Designing a nanobody against a barstar family protein

The starting design is a nanobody of 118 residues, modelled against a barstar family protein from Brevundimonas sp. Nothing here was tested at the bench: structures and effects on binding are all computed predictions.

Target sequence: MPLRLEIESGKIDGLEDVHDLVAELPGLPIWFGRNLDALSELAYFVKEPLDIVLINSSALERRLGRRDYKALMSTLEDIRDSPNDDPNWQPVTLTLTPLRR

Starting nanobody: QVKLEESGGGLVQAGGSLRLSCAASGRTFSIIAIGWFRQTPGKERELVAAITWRGGNTHYADSVKGRFTISRDNAKSTVYLQMNSLKPEDTAVYYCAAYTLDREWSYWGPGTQVTVSS

Predicted structure:
């Protein structure tokens, strides 16, 4: 069964809240870093495919500010787009749920 | 199927420095991270520092932050622990270990003694 990392923009006031959500994923070592560099390696550390879901993603830039938003999105997109032949790298999907009309 | 071997231990005066090396061989593709642990008699092994194999991301125990530096040379399959400003309480057997695809510290070196005299 895929793991799910759900980032609900309305509940995010900074990157620390994102790192809190990552830390809740099962099986991560206690020494796993709370930063975007560690996040970029997440697919090596999980034992199952990972679904990353951004809920109300249109609001995320306002919640984080432009700098942090760009850094987070660049990190998540790099994880999704990795053409990784490494069998240790778990498959990752990134789904953005737009604003409701 | 990973073999680890430490070197660089020894006797040093307080305030001094040592550099430990951990050479990895065998199926090194399975390594996710290398860690340095230390152990004193009668106590459990303590994680001192870790570095991810591919990304180079580091972790340090609070007791060594600012004094110890972990680094890697993947071309040589070797991880280093630079230990500065050594204190008598740093005296221990230091082990390197490999965090592998099993998501466990599955492979351990035989250990190297570090003794810091006052």
């Amino acid at each position: 069964m895929p793991l799910r990392l759900e980032i609900e923009s309305g509940k995010i006031d900074g990157l620390e809240d994102v790192h809190d959500l990552v830390a809740e994923l099962p099986g991560l070592p206690i020494w796993f870093g709370r930063n975007l560099d560690a996040l970029s390696e997440l697919a090596y550390f999980v034992k199952e495919p990972l679904d990353i879901v951004l809920i109300n993603s249109s609001a995320l830039e306002r919640r984080l500010g432009r700098r942090d938003y760009k850094a987070l999105m660049s990190t998540l997109e790099d994880i999704r787009d990795s053409p990784n032949d490494d069998p240790n790298w778990q498959p990752v999907t990134l789904t953005l749920t737009p604003l409701r009309r | 199927q990973v073999k680890l071997e430490e070197s660089g231990g020894g006797l040093v005066q307080a305030g001094g420095s040592l550099r430990l090396s951990c050479a990895a061989s065998g199926r090194t593709f399975s390594i996710i991270a290398i860690g340095w642990f230390r152990q004193t008699p009668g106590k459990e092994r303590e994680l001192v520092a870790a570095i991810t194999w591919r990304g180079g991301n580091t972790h340090y125990a609070d007791s060594v932050k600012g004094r110890f530096t972990i680094s890697r040379d993947n071309a040589k399959s070797t991880v280093y622990l630079q230990m500065n400003s050594l204190k008598p309480e740093d005296t221990a057997v230091y082990y390197c270990a490999a965090y592998t695809l099993d998501r466990e510290w599955s492979y351990w070196g035989p250990g190297t003694q570090v003794t810091v005299s006052s």

Residues are numbered sequentially along each chain, with no antibody numbering scheme.

The nanobody sits across a helical stretch of the target and the loops around it. The target's Trp31 is surrounded by Ala33 of CDR1, framework Leu47, Ala50 and His59 of CDR2, and Tyr99 and Trp105 of CDR3. The target's Phe45 meets binder Ile32, Thr52 and Tyr99. In CDR2, Thr52, Asn57 and the Gly55 backbone hydrogen-bond to target Glu41, while Arg54 reaches target Tyr44 and Asp86. In CDR3, Arg103 lies along target Tyr44, Val46 and Lys47. Binder Phe29 and Leu101 both contact target Asn88.

Each variant is compared with its parent, the best design up to that point.

1. Y99N+W105Y is, by prediction, a large loss for binding. In the parent, CDR3 Tyr99 rests against target Pro29, Trp31 and Phe45, and Trp105 also meets Trp31. The variant has no reliable placement on the target, so its contacts cannot be read. Both edits shrink an aromatic side chain, which plausibly uncovers this hydrophobic patch, but their effects cannot be separated here.

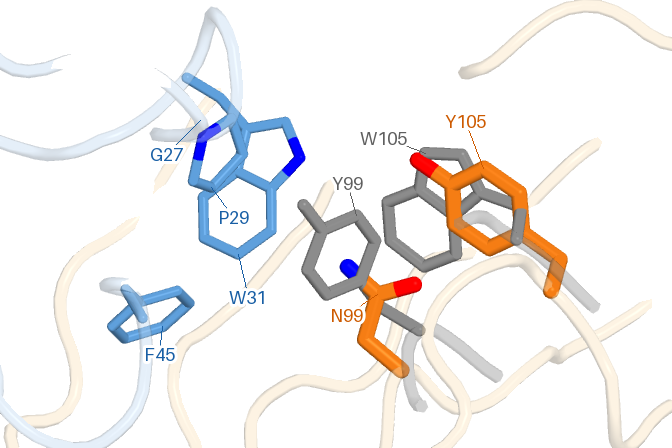
Y99N+W105Y near target Pro29, Trp31 and Phe45, with old side chains in gray, new ones in orange and target residues in blue. Each close-up shows one of several predicted models, with close polar atoms joined by dashes; only those that persist from model to model count as bonds in the text.

2. G55D+R103Y greatly weakens predicted affinity, and the complex becomes uncertain. In the parent, the Gly55 backbone in CDR2 hydrogen-bonds to target Glu41. Arg103 in CDR3 bonds to the backbone of target Tyr44 and Val46 and leans against Lys47. Aspartate may be repelled by Glu41, and a rigid tyrosine ring may fit poorly where arginine can bend. Either could be responsible.

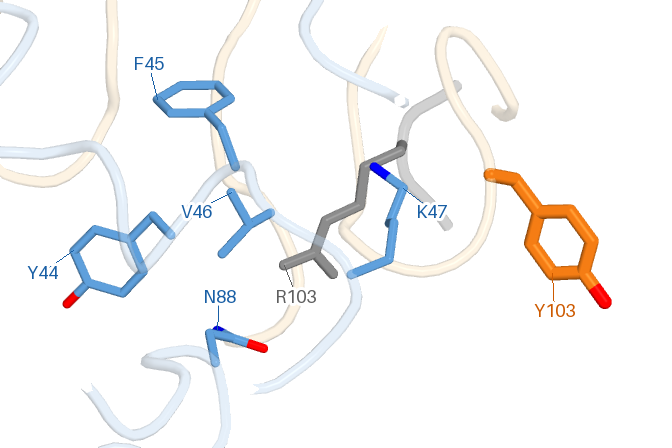
R103Y beside target Tyr44, Phe45, Val46 and Lys47.

3. The R54F+W105N variant is predicted to be far less able to bind, with no dependable docking. Arg54 in CDR2 lies against target Tyr44 and forms a salt bridge with Asp86, a bridge that phenylalanine cannot make. Asparagine at 105 removes the broad ring that meets target Trp31. The pair alone does not tell us which change matters more.

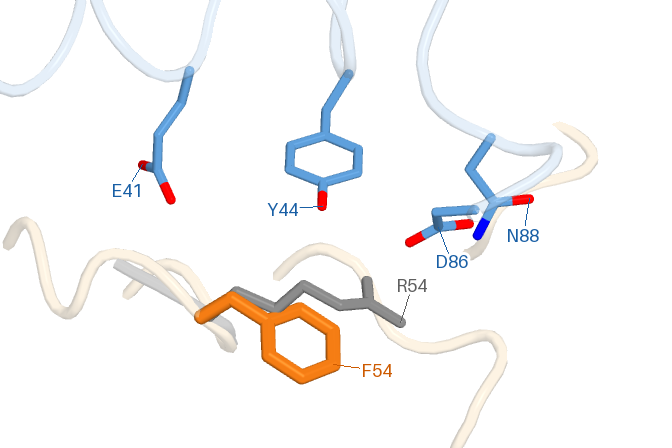
R54F near target Glu41, Tyr44 and Asp86, with the variant laid onto the parent's pose.

4. For Y99R, the computed consequence for complex formation is a large loss. This edit stands alone, so it speaks directly about the binder's Tyr99. Arginine is long, but it brings a charge among target Pro29, Trp31 and Phe45, and it probably cannot replace the ring that spans them. No trustworthy arrangement of the complex emerges.

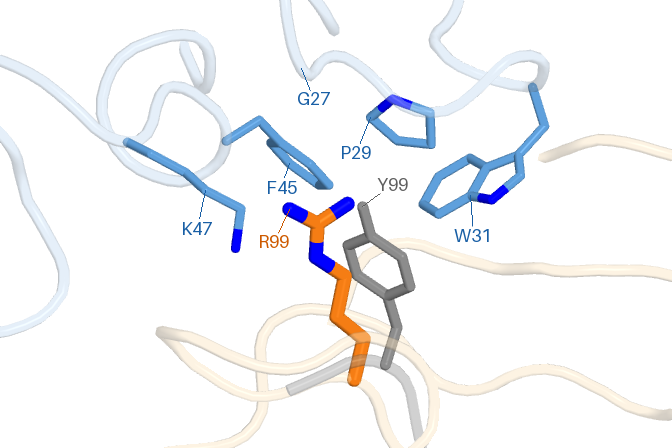
Y99R among target Pro29, Trp31, Phe45 and Lys47.

5. With Y99N alone, predicted binding is much weakened relative to the parent, and the binder's position is unresolved. Asparagine is neutral, so unwanted charge cannot be the whole explanation at this site. A short polar side chain presumably covers too little of target Trp31 and Phase45's surroundings to stand in for tyrosine. This edit by itself is enough to produce a loss like that of variant 1.

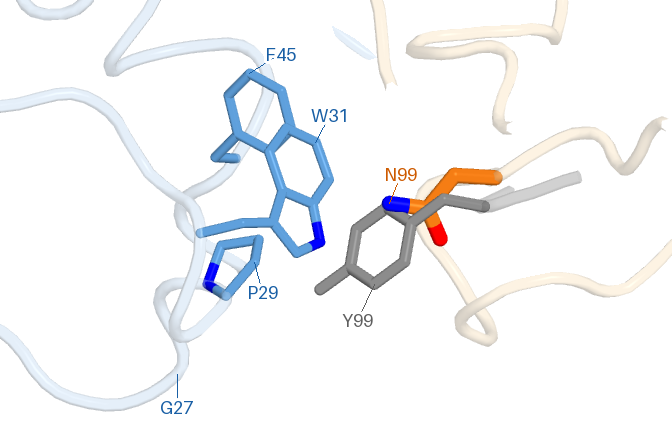
Y99N facing target Gly27, Pro29, Trp31 and Phe45.

6. When introduced into this binder, Y99G is expected to impair binding severely. No credible complex is found. Glycine removes the side chain altogether and may also loosen CDR3. Charged, polar and absent side chains have now fared alike, which suggests that what they all lack is the tyrosine's fit against target Pro29, Trp31 and Phe45.

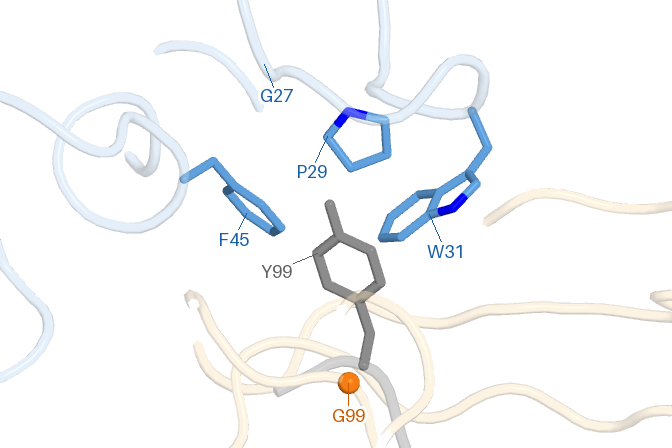
Y99G opposite target Pro29, Trp31 and Phe45.

7. N57K comes out as a large predicted loss, without a well-defined bound position. Asn57 in CDR2 sits against target Asp37 and hydrogen-bonds both to its backbone and to Glu41. Lysine might seem a natural partner for these acidic residues. However, the short amide likely meets a specific bonding geometry that a long, flexible amine cannot reproduce.

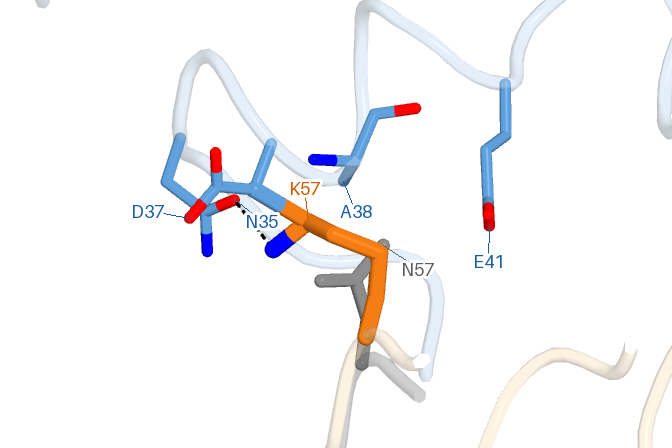
N57K near target Asn35, Asp37, Ala38 and Glu41.

8. A50E+Y99F sharply lowers predicted affinity and leaves the docking in doubt. Ala50 in CDR2 touches target Trp31, and glutamate would push a larger, charged group into that nonpolar contact. Phenylalanine at 99 keeps the ring and drops only the hydroxyl. Because the edits arrive together, we cannot conclude that the hydroxyl is needed.

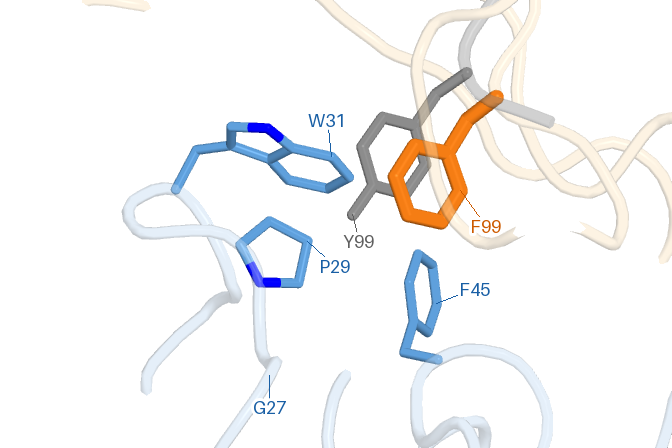
Y99F next to target Pro29, Trp31 and Phe45.

9. The R54Y variant is predicted to be about as able to bind as the parent, which stays in place. Tyr54 still lies against target Tyr44, but the salt bridge to Asp86 is gone. The bridge therefore appears dispensable, at least when a ring supplies the packing. This makes W105N the likelier culprit in variant 3, although phenylalanine at 54 is not tested alone.

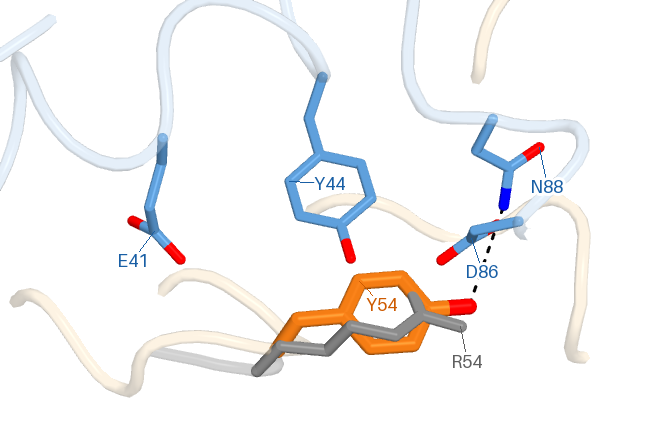
R54Y alongside target Tyr44, Asp86 and Asn88.

10. For R54K, the computed effect on complex formation is essentially nil, and the parent is retained. Lys54 keeps both the contact with target Tyr44 and the salt bridge to Asp86. Arginine, tyrosine and lysine all lay a sizeable side chain against Tyr44, which may be the main requirement here.

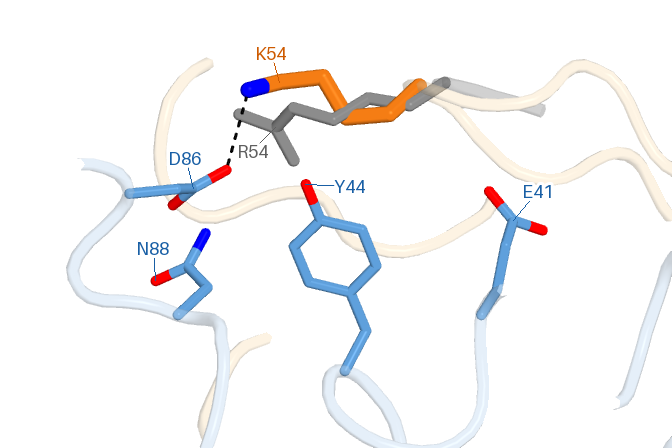
R54K alongside target Glu41, Tyr44 and Asp86.

11. With A33Y+Y99M, predicted binding falls far below the parent's, and the binder cannot be placed with confidence. Both original residues touch target Trp31. Tyrosine may be too bulky for the space that Ala33 fills in CDR1, while methionine at 99 is hydrophobic but lacks a flat ring. Neither explanation is isolated.

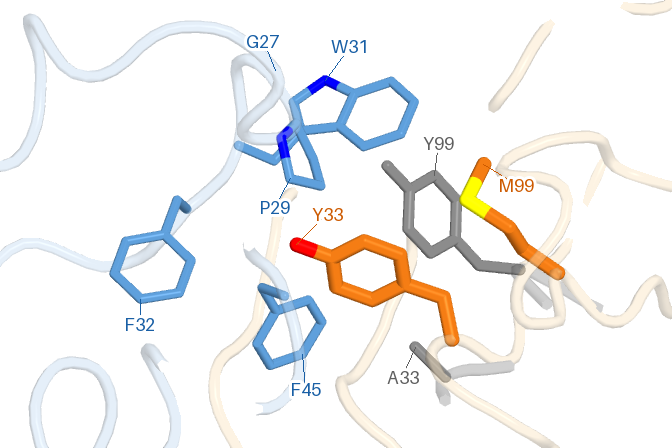
A33Y+Y99M around target Pro29, Trp31, Phe32 and Phe45.

12. When introduced into CDR2, T52D is expected to impair binding greatly, and it yields no reliable complex. Thr52 hydrogen-bonds to target Glu41 and nestles against both Glu41 and Phe45. Threonine offers a hydroxyl for the acid and a methyl for the ring. Aspartate offers neither, and it probably adds repulsion from Glu41.

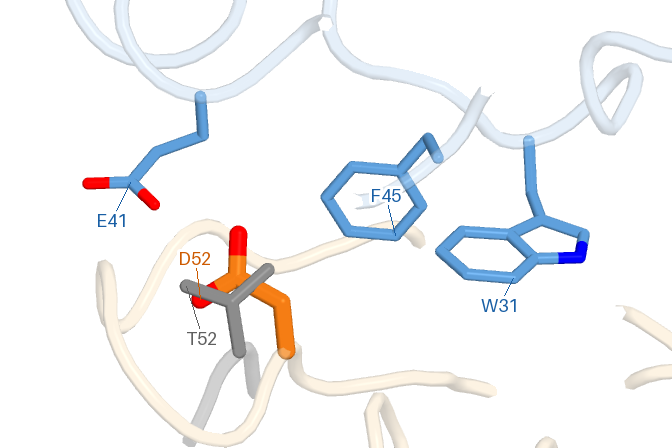
T52D near target Trp31, Glu41 and Phe45.

13. R103L is a predicted gain for binding. The arginine's hydrogen bonds to the backbone of target Tyr44 and Val46 give way to leucine contacts with Phe45, Val46 and Lys47. The backbone of the binder's Asp102 also gains a hydrogen bond to Lys47. A compact hydrophobic side chain seems to suit this surface, and removing a positive charge beside Lys47 may help. This variant becomes the parent.

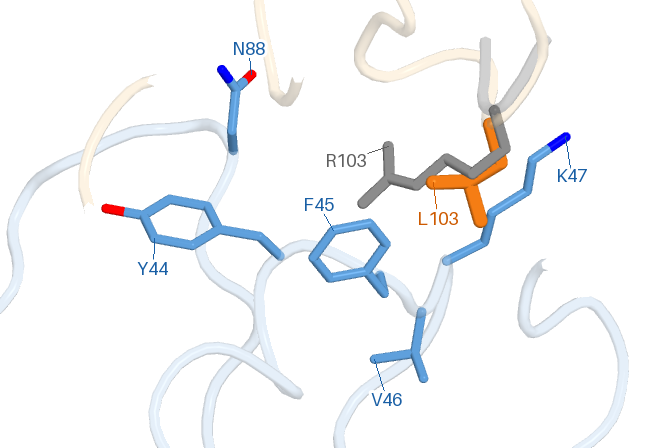
R103L beside target Phe45, Val46 and Lys47.

14. I32L+N57T weakens predicted affinity. In CDR1, Ile32 touches target Tyr44 as well as Phe45 in the current parent, and leucine keeps both contacts. Thr57 gives up the asparagine's bonds to target Asp37 and Glu41, instead touching Trp31, Phe32 and Gly33 and bonding to the Gly33 backbone. Elsewhere, binder Phe29 loses its backbone bond to Asn88, Asp102 loses its bond to Lys47, and Thr52 no longer packs against Glu41. The new contacts apparently do not compensate, and the parent stays.

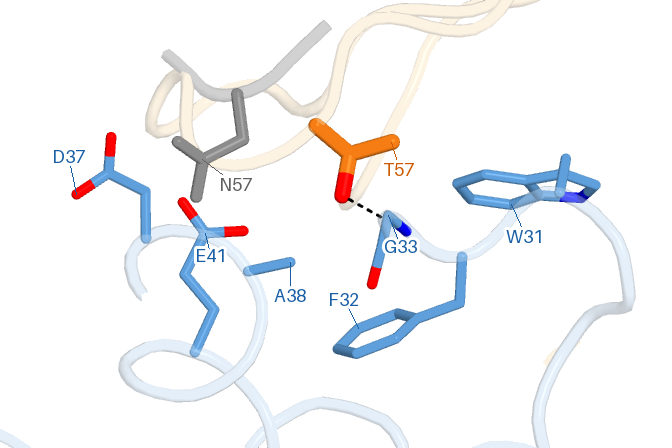
N57T among target Trp31, Phe32, Gly33, Asp37 and Glu41.

15. The G55K+L101T variant is predicted to be better able to bind. Lys55 keeps the backbone hydrogen bond to target Glu41, now lies against that residue, and adds bonds to the side chain and backbone of Ser40. Its positive charge should also suit this acidic helix. In CDR3, Thr101 touches target Asn88 as leucine did. The new contacts point toward Lys55, but neither edit is tested alone. Both are carried forward with R103L.

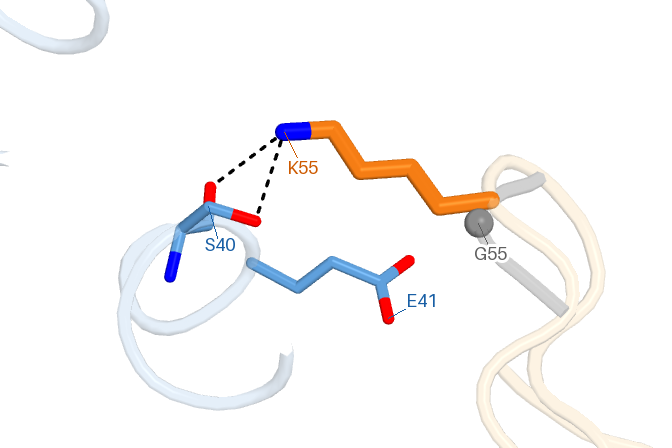
G55K next to target Ser40 and Glu41.

16. For I32L alone, the computed consequence is a loss, so the parent keeps isoleucine. Leu32 still touches target Tyr44 and Phe45, and those contacts do not explain the result. The changes lie elsewhere: binder Phe29 loses its backbone bond to Asn88, and Lys55 loses both its bond to the Ser40 backbone and its own backbone bond to Glu41. Moving the side chain's branch point may shift how the binder is seated.

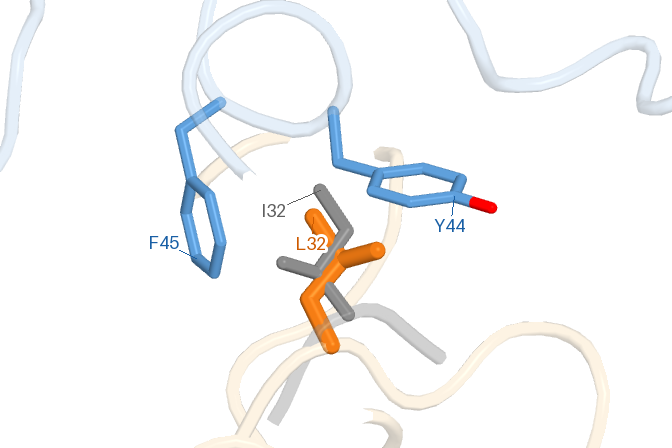
I32L against target Tyr44 and Phe45.

17. With I32L+T52L, predicted binding is weakened relative to the parent. Leu32 again meets target Tyr44 and Phe45. Leu52 touches Trp31, Ala38 and Phe45 but lacks the threonine's hydrogen bond to Glu41. Binder Asn57 gains a bond to target Asn35, while the Phe29 bond to Asn88, the Arg54 salt bridge to Asp86 and the Lys55 bond to the Ser40 backbone disappear. Since I32L is unfavorable alone, we can say only that T52L does not rescue it.

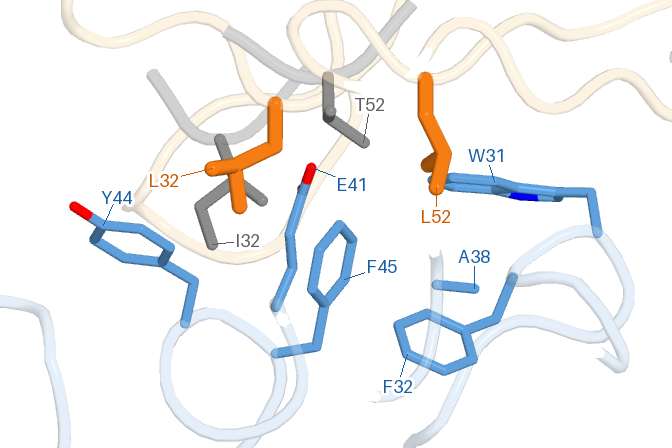
I32L+T52L near target Trp31, Ala38, Glu41, Tyr44 and Phe45.

The best design overall is variant 15, which carries G55K+L101T+R103L. It is predicted to bind far better than the starting nanobody, and its interface is modelled with confidence.

Final nanobody: QVKLEESGGGLVQAGGSLRLSCAASGRTFSIIAIGWFRQTPGKERELVAAITWRKGNTHYADSVKGRFTISRDNAKSTVYLQMNSLKPEDTAVYYCAAYTTDLEWSYWGPGTQVTVSS

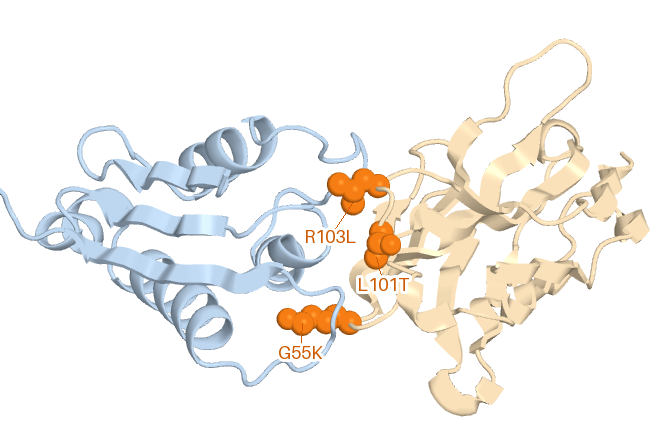
The whole final complex, with the target in pale blue, the binder in pale orange and the side chains that differ from the start as orange spheres.

What does this target want from a binder? The predictions favor close, largely nonpolar packing over its Pro29, Trp31 and Phe45. Binder Tyr99 is central, and arginine, asparagine and glycine are each to be avoided there. Keeping Trp105 and the small Ala33 and Ala50 is prudent, though those positions are changed only in pairs. At binder position 32, isoleucine is preferred to leucine.

At the target's acidic helix, the predictions favor short, neutral hydrogen-bonding side chains, Thr52 and Asn57, and disfavor aspartate at 52 and lysine at 57. Lysine does fit at 55, where it reaches target Ser40 and Glu41, with the caveat that its predicted gain is shared with Thr101.

Along target Phe45, Val46 and Lys47, they favor hydrophobic Leu103 over arginine. Binder position 54 is more forgiving, accepting arginine, lysine or tyrosine against target Tyr44, with or without a salt bridge to Asp86.